Substitutions in a minibinder against an FCP1 homology domain protein

The starting design is an 87-residue helical minibinder that rests mainly through its fourth and fifth helices on its target, an FCP1 homology domain-containing protein from Methanohalobium evestigatum. Nothing was tested in the laboratory: all structures and effects on binding are computed.

Target sequence: MHVFDLDDTLATPNKEIDRKHYFMTIDHLEPIPSMVELFNDIKSRHPTMILTTRHPDLKKEIMDKFNCEVECRNFCLTWDKIFEALRTDDNLKDFMLQMVSWKTGVLNQLADNYQTVIFYDDLVHRYETSRLKNNIYLKKPLHIVDGKQPIFLKTKDKISSDK

Starting design: MKIKMSVEELKAFLAQDSDDDVISDEELEEAAEETGDPNLIALNRYLDNEDFSSFRRLFASLLDQGTFSNLVVAKNLFHRFLRLIFR

In silico complex, binder last:
């Protein structure tokens, strides 16, 4: 199973598009060419999904844009919660941990059902590998590594293939 | 006439999802420096270093005092912060 984050992994905001609602649409998101090429190649050969903290109302729009199964966040984010997170260092820490912990939980659940799970996220450093099952592999997106196609490290060759 | 912005009005401005006052992340460092405000410059530097704790402390202090010297730059720094922590 290959799992891709959306923001700054598969797509990034187009700076030239004027828009009303940054968080409630994806019309402004421009696909990152190297990552979308990789994503489409992998999707043609392996189980693939997108995992994102984007609002659940965007699920269909993301599915239509990327032609892929999508898991959006299952917890509520409000402006009141965002401003509450700003009040103390502990509140911010807990707020950020909630998002990482949710993705960690989804990845561990997938790891029970697949031989190998590969997760592509620009923020792989936020994840504690001790909290992930041993068949989960974290990868940085291509545009973060060097702007080139990654040399696929075959020492991590536990990728499930479906013939 | 003086229009006094309350903390709640300032929060409402910061929460506006509008493209009219968008500064790109590439331009935001220069925009912060052009304000001459060391607080806005520091906020941008905290984001570049992913020092979200320091960002939170300074931003929350400025929000509570209602003392942003440039609301458009402050909003763009806040939105960049949100994009970095929501990913």
């Amino acid at each position: 199973m290959h799992v891709f984050d959306l923001d700054d992994t598969l797509a990034t905001p187009n700076k030239e598009i004027d828009r009303k609602h940054y968080f409630m649409t994806i019309d402004h998101l421009e696909p990152i060419p190297s990552m979308v090429e990789l994503f489409n190649d992998i999707k043609s050969r392996h189980p693939t999904m997108i995992l994102t903290t984007r609002h659940p109302d965007l699920k269909k729009e993301i599915m239509d844009k990327f032609n892929c199964e999508v898991e959006c966040r299952n917890f509520c984010l409000t402006w009141d919660k965002i401003f509450e997170a700003l009040r103390t260092d502990d509140n911010l820490k807990d707020f950020m941990l909630q998002m990482v912990s949710w993705k960690t939980g989804v990845l561990n659940q997938l790891a029970d059902n697949y031989q190998t799970v590969i997760f592509y996220d620009d923020l792989v450093h936020r994840y504690e590998t001790s909290r992930l099952k041993n068949n989960i592999y974290l990868k940085k997106p291509l545009h973060i590594v060097d702007g080139k196609q990654p040399i696929f490290l075959k020492t991590k060759d536990k990728i499930s293939s479906d013939k | 006439m003086k229009i006094k912005m309350s903390v709640e009005e300032l929060k409402a401005f910061l929460a506006q999802d509008s493209d009219d006052d968008v500064i790109s992340d590439e331009e935001l460092e220069e925009a912060a420096e052009e304000t001459g405000d060391p607080n806005l410059i520091a906020l941008n530097r905290y984001l570049d270093n992913e020092d979200f704790s320091s960002f939170r402390r300074l931003f929350a202090s400025l929000l509570d005092q209602g003392t942003f010297s440039n609301l458009v730059v402050a909003k763009n720094l806040f939105h960049r912060f949100l994009r970095l922590i929501f990913r």

Binder F78, F81, L82, I85 and F86 on helix 5 cover a hydrophobic surface that includes target F23, W79, I82, F83, L86, L92, F95 and M96. Binder R56 on helix 4 pairs with target D89, and the binder's terminal R87 with target D8 and D122. Helix 1 leans on target W79 and F83. Each candidate is compared with the parent sequence, meaning the best design up to that point, and substitutions always refer to the binder.

The first candidate is D19Q+R56K+F86Y. Binder D19 grazes the target, R56 hydrogen-bonds to the backbone of target L86 and R87, and binder F86 lies among target F23, L77, F95 and M99. In a word, predicted binding is worse, and by a wide margin. Lysine keeps the salt bridge to target D89 but loses the backbone bonds, while tyrosine brings a hydroxyl into hydrophobic surroundings. Either could be responsible.

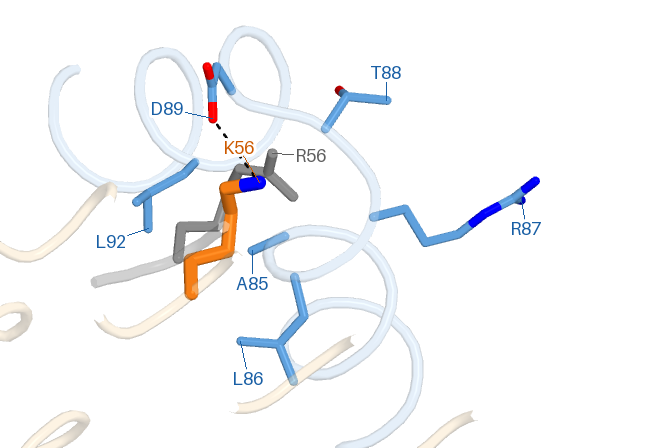
R56K beside target L86, R87 and D89, with the old side chain gray, the new one orange and target residues blue. These views use one predicted model apiece and draw its polar contacts as dashes; some don't hold up in repeat predictions, and the text doesn't count them.

In L84E+I85Y+R87D, the replaced leucine brushes target R126, the isoleucine touches target F95 and M96, and the arginine pairs with target D8 and D122. What happens to modelled binding is that it falls steeply. The aspartate finds target R54 but gives up both original salt bridges and sits near target D7, a like charge. The tyrosine leaves target F95. Repulsion and excess bulk may both contribute.

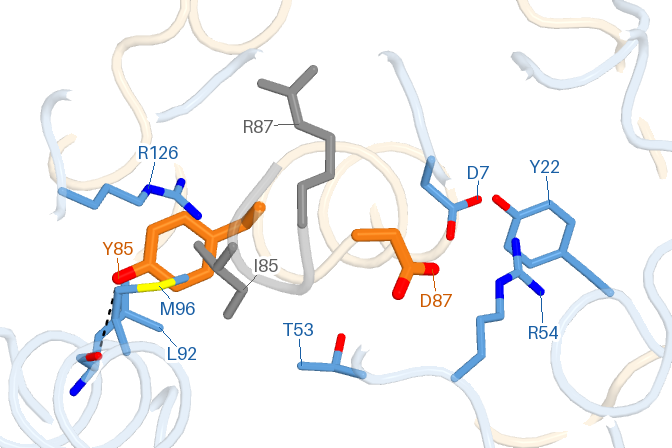
R87D and I85Y with target D7, R54, L92 and M96.

K11D+E50K alters a lysine resting on target F83 and a loop glutamate with no stable partner. As long as this pair is included, the binder is expected to track the parent sequence closely. The aspartate still touches target F83, suggesting that this contact does not require lysine, and binder K50 only grazes target D122. The starting design remains the parent.

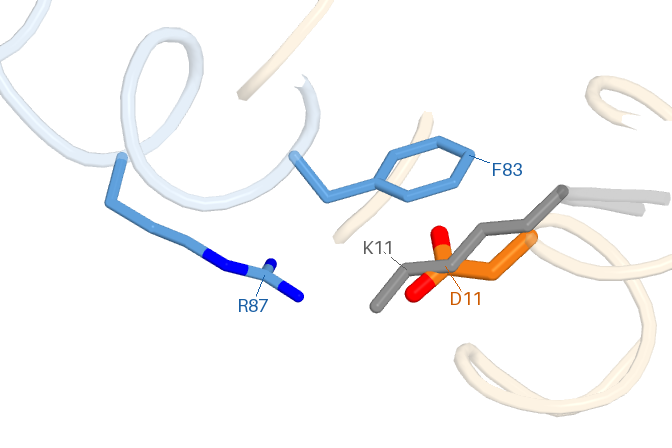
K11D near target F83 and R87.

Q16D+V22A+D25E changes three residues that make no lasting contact with the target. Its predicted affinity, set against the parent sequence, comes out ahead, and all three substitutions are carried forward. The longer E25 reaches target R19 to form a salt bridge, binder A22 skims the same loop, and binder R83 gains target D8 and P13. The added contacts plausibly help, although no single substitution can be credited.

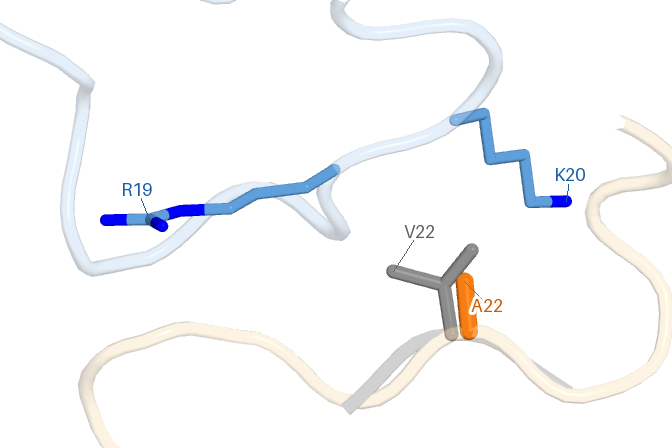
V22A near target R19 and K20, with the old binder laid onto the new pose.

E26D+F86M replaces a glutamate lying against target K15 and the phenylalanine lodged among target F23, L77, I82, F95 and M99. With these substitutions, the modelled hold on the target tightens, and the candidate becomes the parent sequence. Binder D26 adds a backbone hydrogen bond to target K15, despite the nearby charge of target E16. Methionine retains target F23, L77 and F95. The gain may come from the new bond or from the easier fit of a flexible, nonpolar side chain.

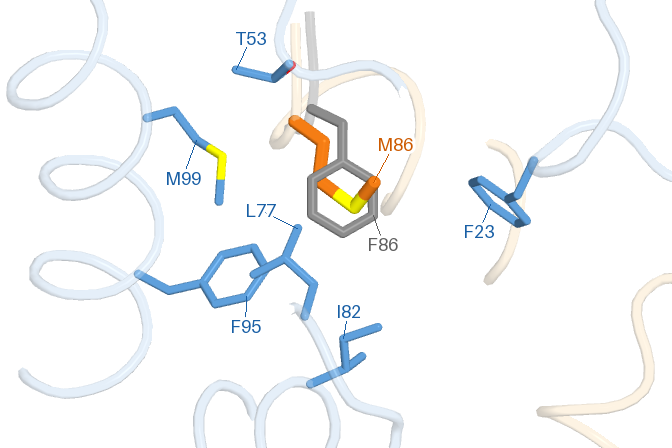
F86M among target F23, L77, I82, F95 and M99.

E25W+R57Y+R83F exchanges residues that form salt bridges with target R19, D89 and D8, respectively. This variant probably binds about equally well, according to the model, and is not retained. All three bridges disappear, but tryptophan settles against target P13, K15 and Y22, and phenylalanine against target D7 and P13. New packing may offset the lost charge pairs, or those pairs may matter little.

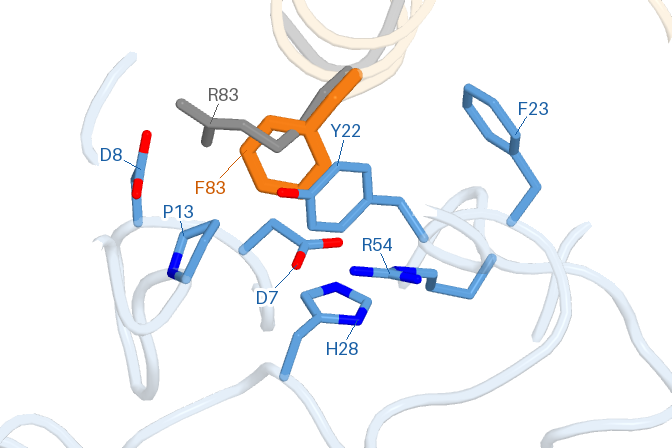
R83F with target D7, D8, P13 and Y22.

In E27K+N76Q+F81V, the original glutamate sits near target D18, the asparagine grazes target R19, and the phenylalanine covers target L86 and L92. Summed up briefly, the prediction is much worse. Lysine removes a like-charge pairing and glutamine hydrogen-bonds to target R19, but valine scarcely reaches the two leucines. Lost hydrophobic packing is the likeliest cause.

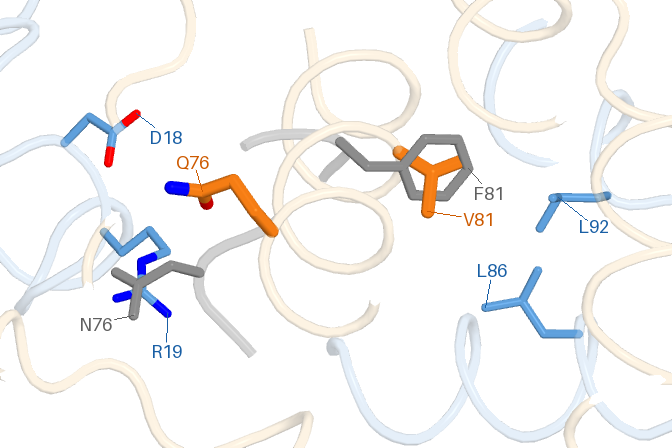
F81V and N76Q with target R19, L86 and L92.

D17E+D20A+F81I changes the same phenylalanine, together with binder D17, which bonds to the backbone of target H21 and Y22, and the unengaged binder D20. The computed effect on binding is a sharp drop. Isoleucine touches target L86 but not L92, the pose shifts, and binder E25 loses target K15 and R19. Both candidates with a smaller, beta-branched residue at position 81 fare badly, which suggests that the ring matters, though neither isolates it.

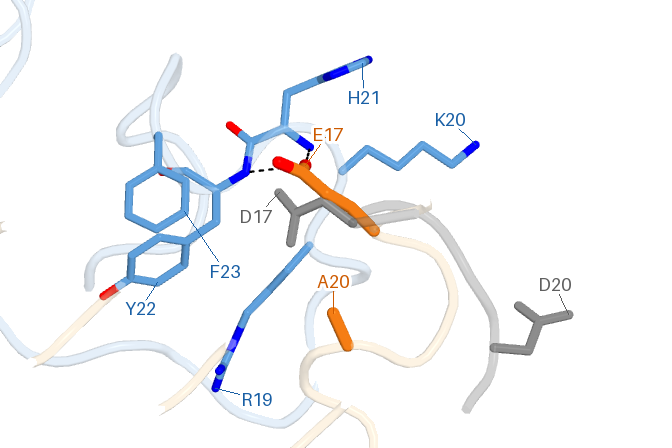
D17E and D20A near target K20, H21 and Y22, with the old binder laid onto the new pose.

D20N+E27K+L28I involves residues with no firm target contact, apart from the proximity of binder E27 to target D18. With this set included, predicted binding stays close to that of the parent sequence, which is kept. None of the new side chains engages the target. The apparent tolerance of E27K here adds to the suspicion that F81V caused the earlier loss.

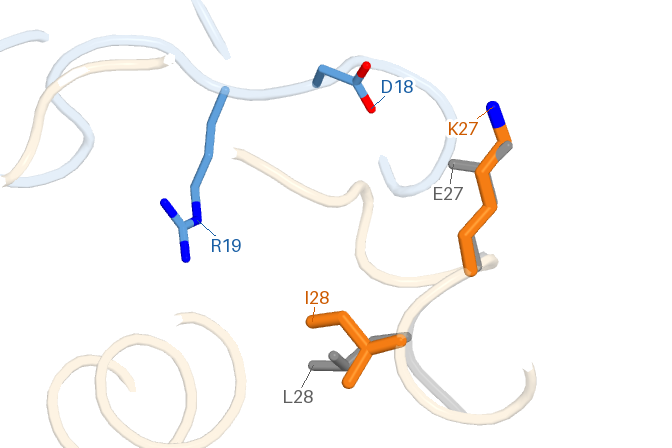
E27K and L28I near target D18 and R19.

L14I+A15P+F59Y replaces residues that rest on target F83, W79 and L86, respectively. Against the parent sequence, its computed affinity comes out behind. Isoleucine touches target W79 and F83, but proline moves to target R19 and tyrosine loses target L86. Proline may distort helix 1, since it lacks a backbone hydrogen-bond donor, and the missing helix 4 contact may add to the cost.

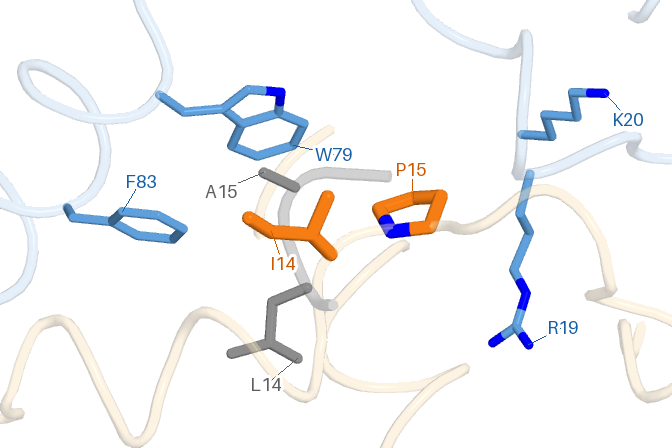
L14I and A15P with target R19, W79 and F83.

S18N+I23L+L82A alters two loop residues that skim target D18, R19 and H21, and a leucine set against target F23, W79 and I82. The binder's predicted grip strengthens, making this the new parent sequence. Alanine keeps all of the leucine's partners, while binder A15 gains a hydrogen bond to target W79 and binder E25 a backbone bond to target K15. A smaller side chain may let the surfaces settle together, though the loop substitutions could also contribute. Binder D17 loses target H21, so that contact appears dispensable.

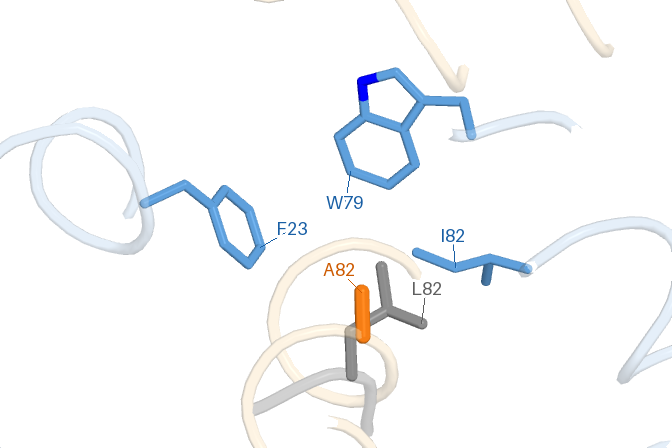
L82A against target F23, W79 and I82.

K75R+N76W changes two helix 5 residues with no stable contact in this parent. The variant probably binds less well, as modelled. Tryptophan lies against target R19, but the new arginine brings a like charge close to that same residue, and binder S24 loses target K15 and I17. Repulsion or crowding at this target loop could explain the decline.

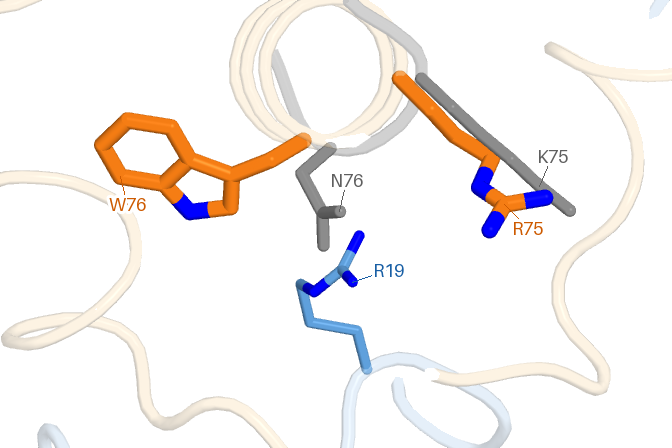
N76W and K75R beside target R19.

In S53H+R56N+R80Y, the serine being replaced grazes target D89 and L92, binder R56 spans target L86 through D89, and binder R80 has no steady partner. The one-word verdict on predicted binding is worse. Histidine bonds to target D89 and tyrosine touches target R19, but asparagine, while bonding to the backbone of target A85, loses the salt bridge and most of the arginine's packing. As with R56K, the reach and multiple hydrogen-bond donors of arginine seem hard to replace.

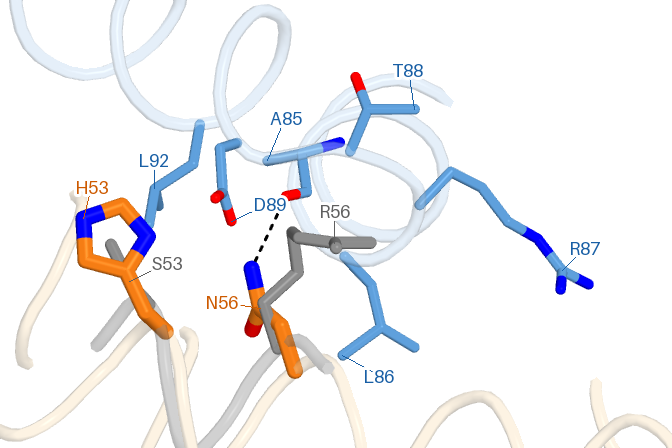
R56N and S53H with target A85, L86, D89 and L92.

D19E+I85F lengthens an aspartate touching target K20 and enlarges an isoleucine seated on target L92, F95 and M96. What follows in the model is a large fall in binding. Glutamate keeps its contact, but phenylalanine loses target L92, and binder D26 loses its backbone bond to target K15. Taken with I85Y, this suggests that an aromatic ring fits poorly at position 85.

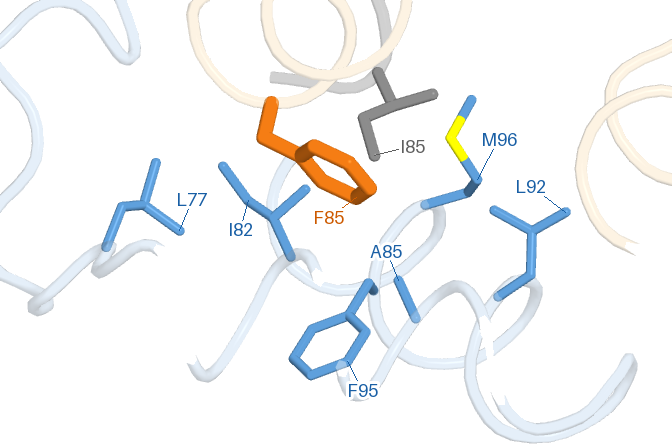
I85F among target L92, F95 and M96.

L23M+E25D+A60S replaces a leucine skimming target D18 and R19, a glutamate held against target K15, and an alanine just reaching target L86. So long as these substitutions are present, the binder is predicted to roughly match the parent sequence, which stays in place. Binder M23 gains a backbone bond and D25 a salt bridge, both to target R19, while binder R83 loses target D8 and P13. The gains and losses may cancel.

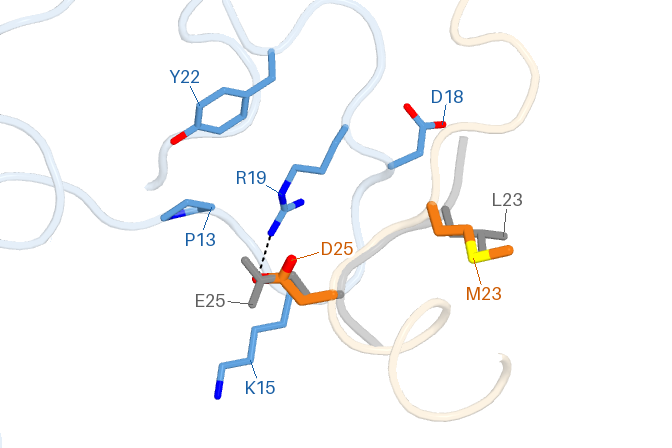
E25D and L23M near target K15, D18 and R19.

D17P+L23M+L62N changes that same loop leucine, an aspartate now only brushing target W79, and a helix 4 leucine without a target partner. Its expected affinity comes out about even with the parent sequence, and it is not adopted. Methionine only grazes target D18 and R19, and the other two make no lasting contact, consistent with peripheral roles.

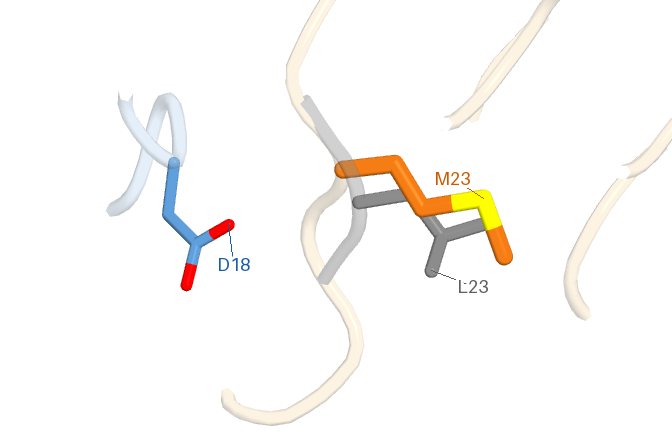
L23M near target D18.

The best design overall is the starting sequence with Q16D+S18N+V22A+I23L+D25E+E26D+L82A+F86M. It is predicted to bind far better than the start, and its interface is modelled with confidence.

Final design: MKIKMSVEELKAFLADDNDDDALSEDELEEAAEETGDPNLIALNRYLDNEDFSSFRRLFASLLDQGTFSNLVVAKNLFHRFARLIMR

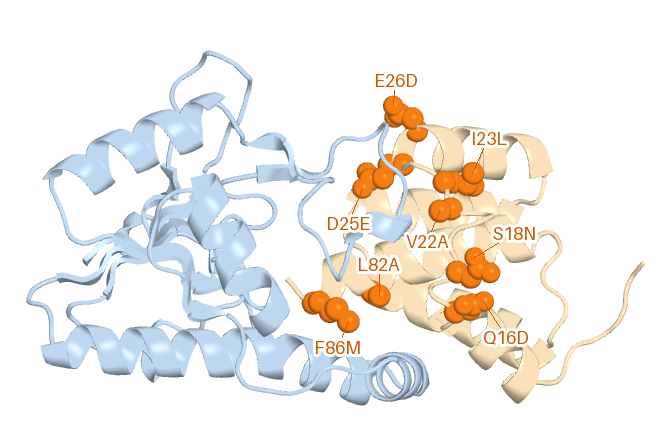
The final complex, with the target pale blue, the binder pale orange and side chains that differ from the start as orange spheres.

The predictions favor a binder whose helix 5 presents a closely sized hydrophobic face: aromatic F78 and F81 over target L86, aliphatic I85 against target L92, F95 and M96, and small A82 and flexible M86 beside target F23. They favor arginine at binder position 56, to engage target D89 and the neighboring backbone, and at binder position 87, to meet target D8 and D122. Binder L14, A15 and F59 supply nonpolar support, while binder residues 24 to 26 hold the backbone of target K15. Individual salt bridges from binder positions 25, 57 and 83 appear replaceable.

The predictions disfavor candidates carrying a smaller branched residue at binder position 81, an aromatic ring at 85, tyrosine at 59 or 86, an acid at 87, lysine or asparagine at 56, proline at 15, or added bulk at 75 and 76 beside target R19. Because every candidate combines substitutions, each of these preferences remains an inference.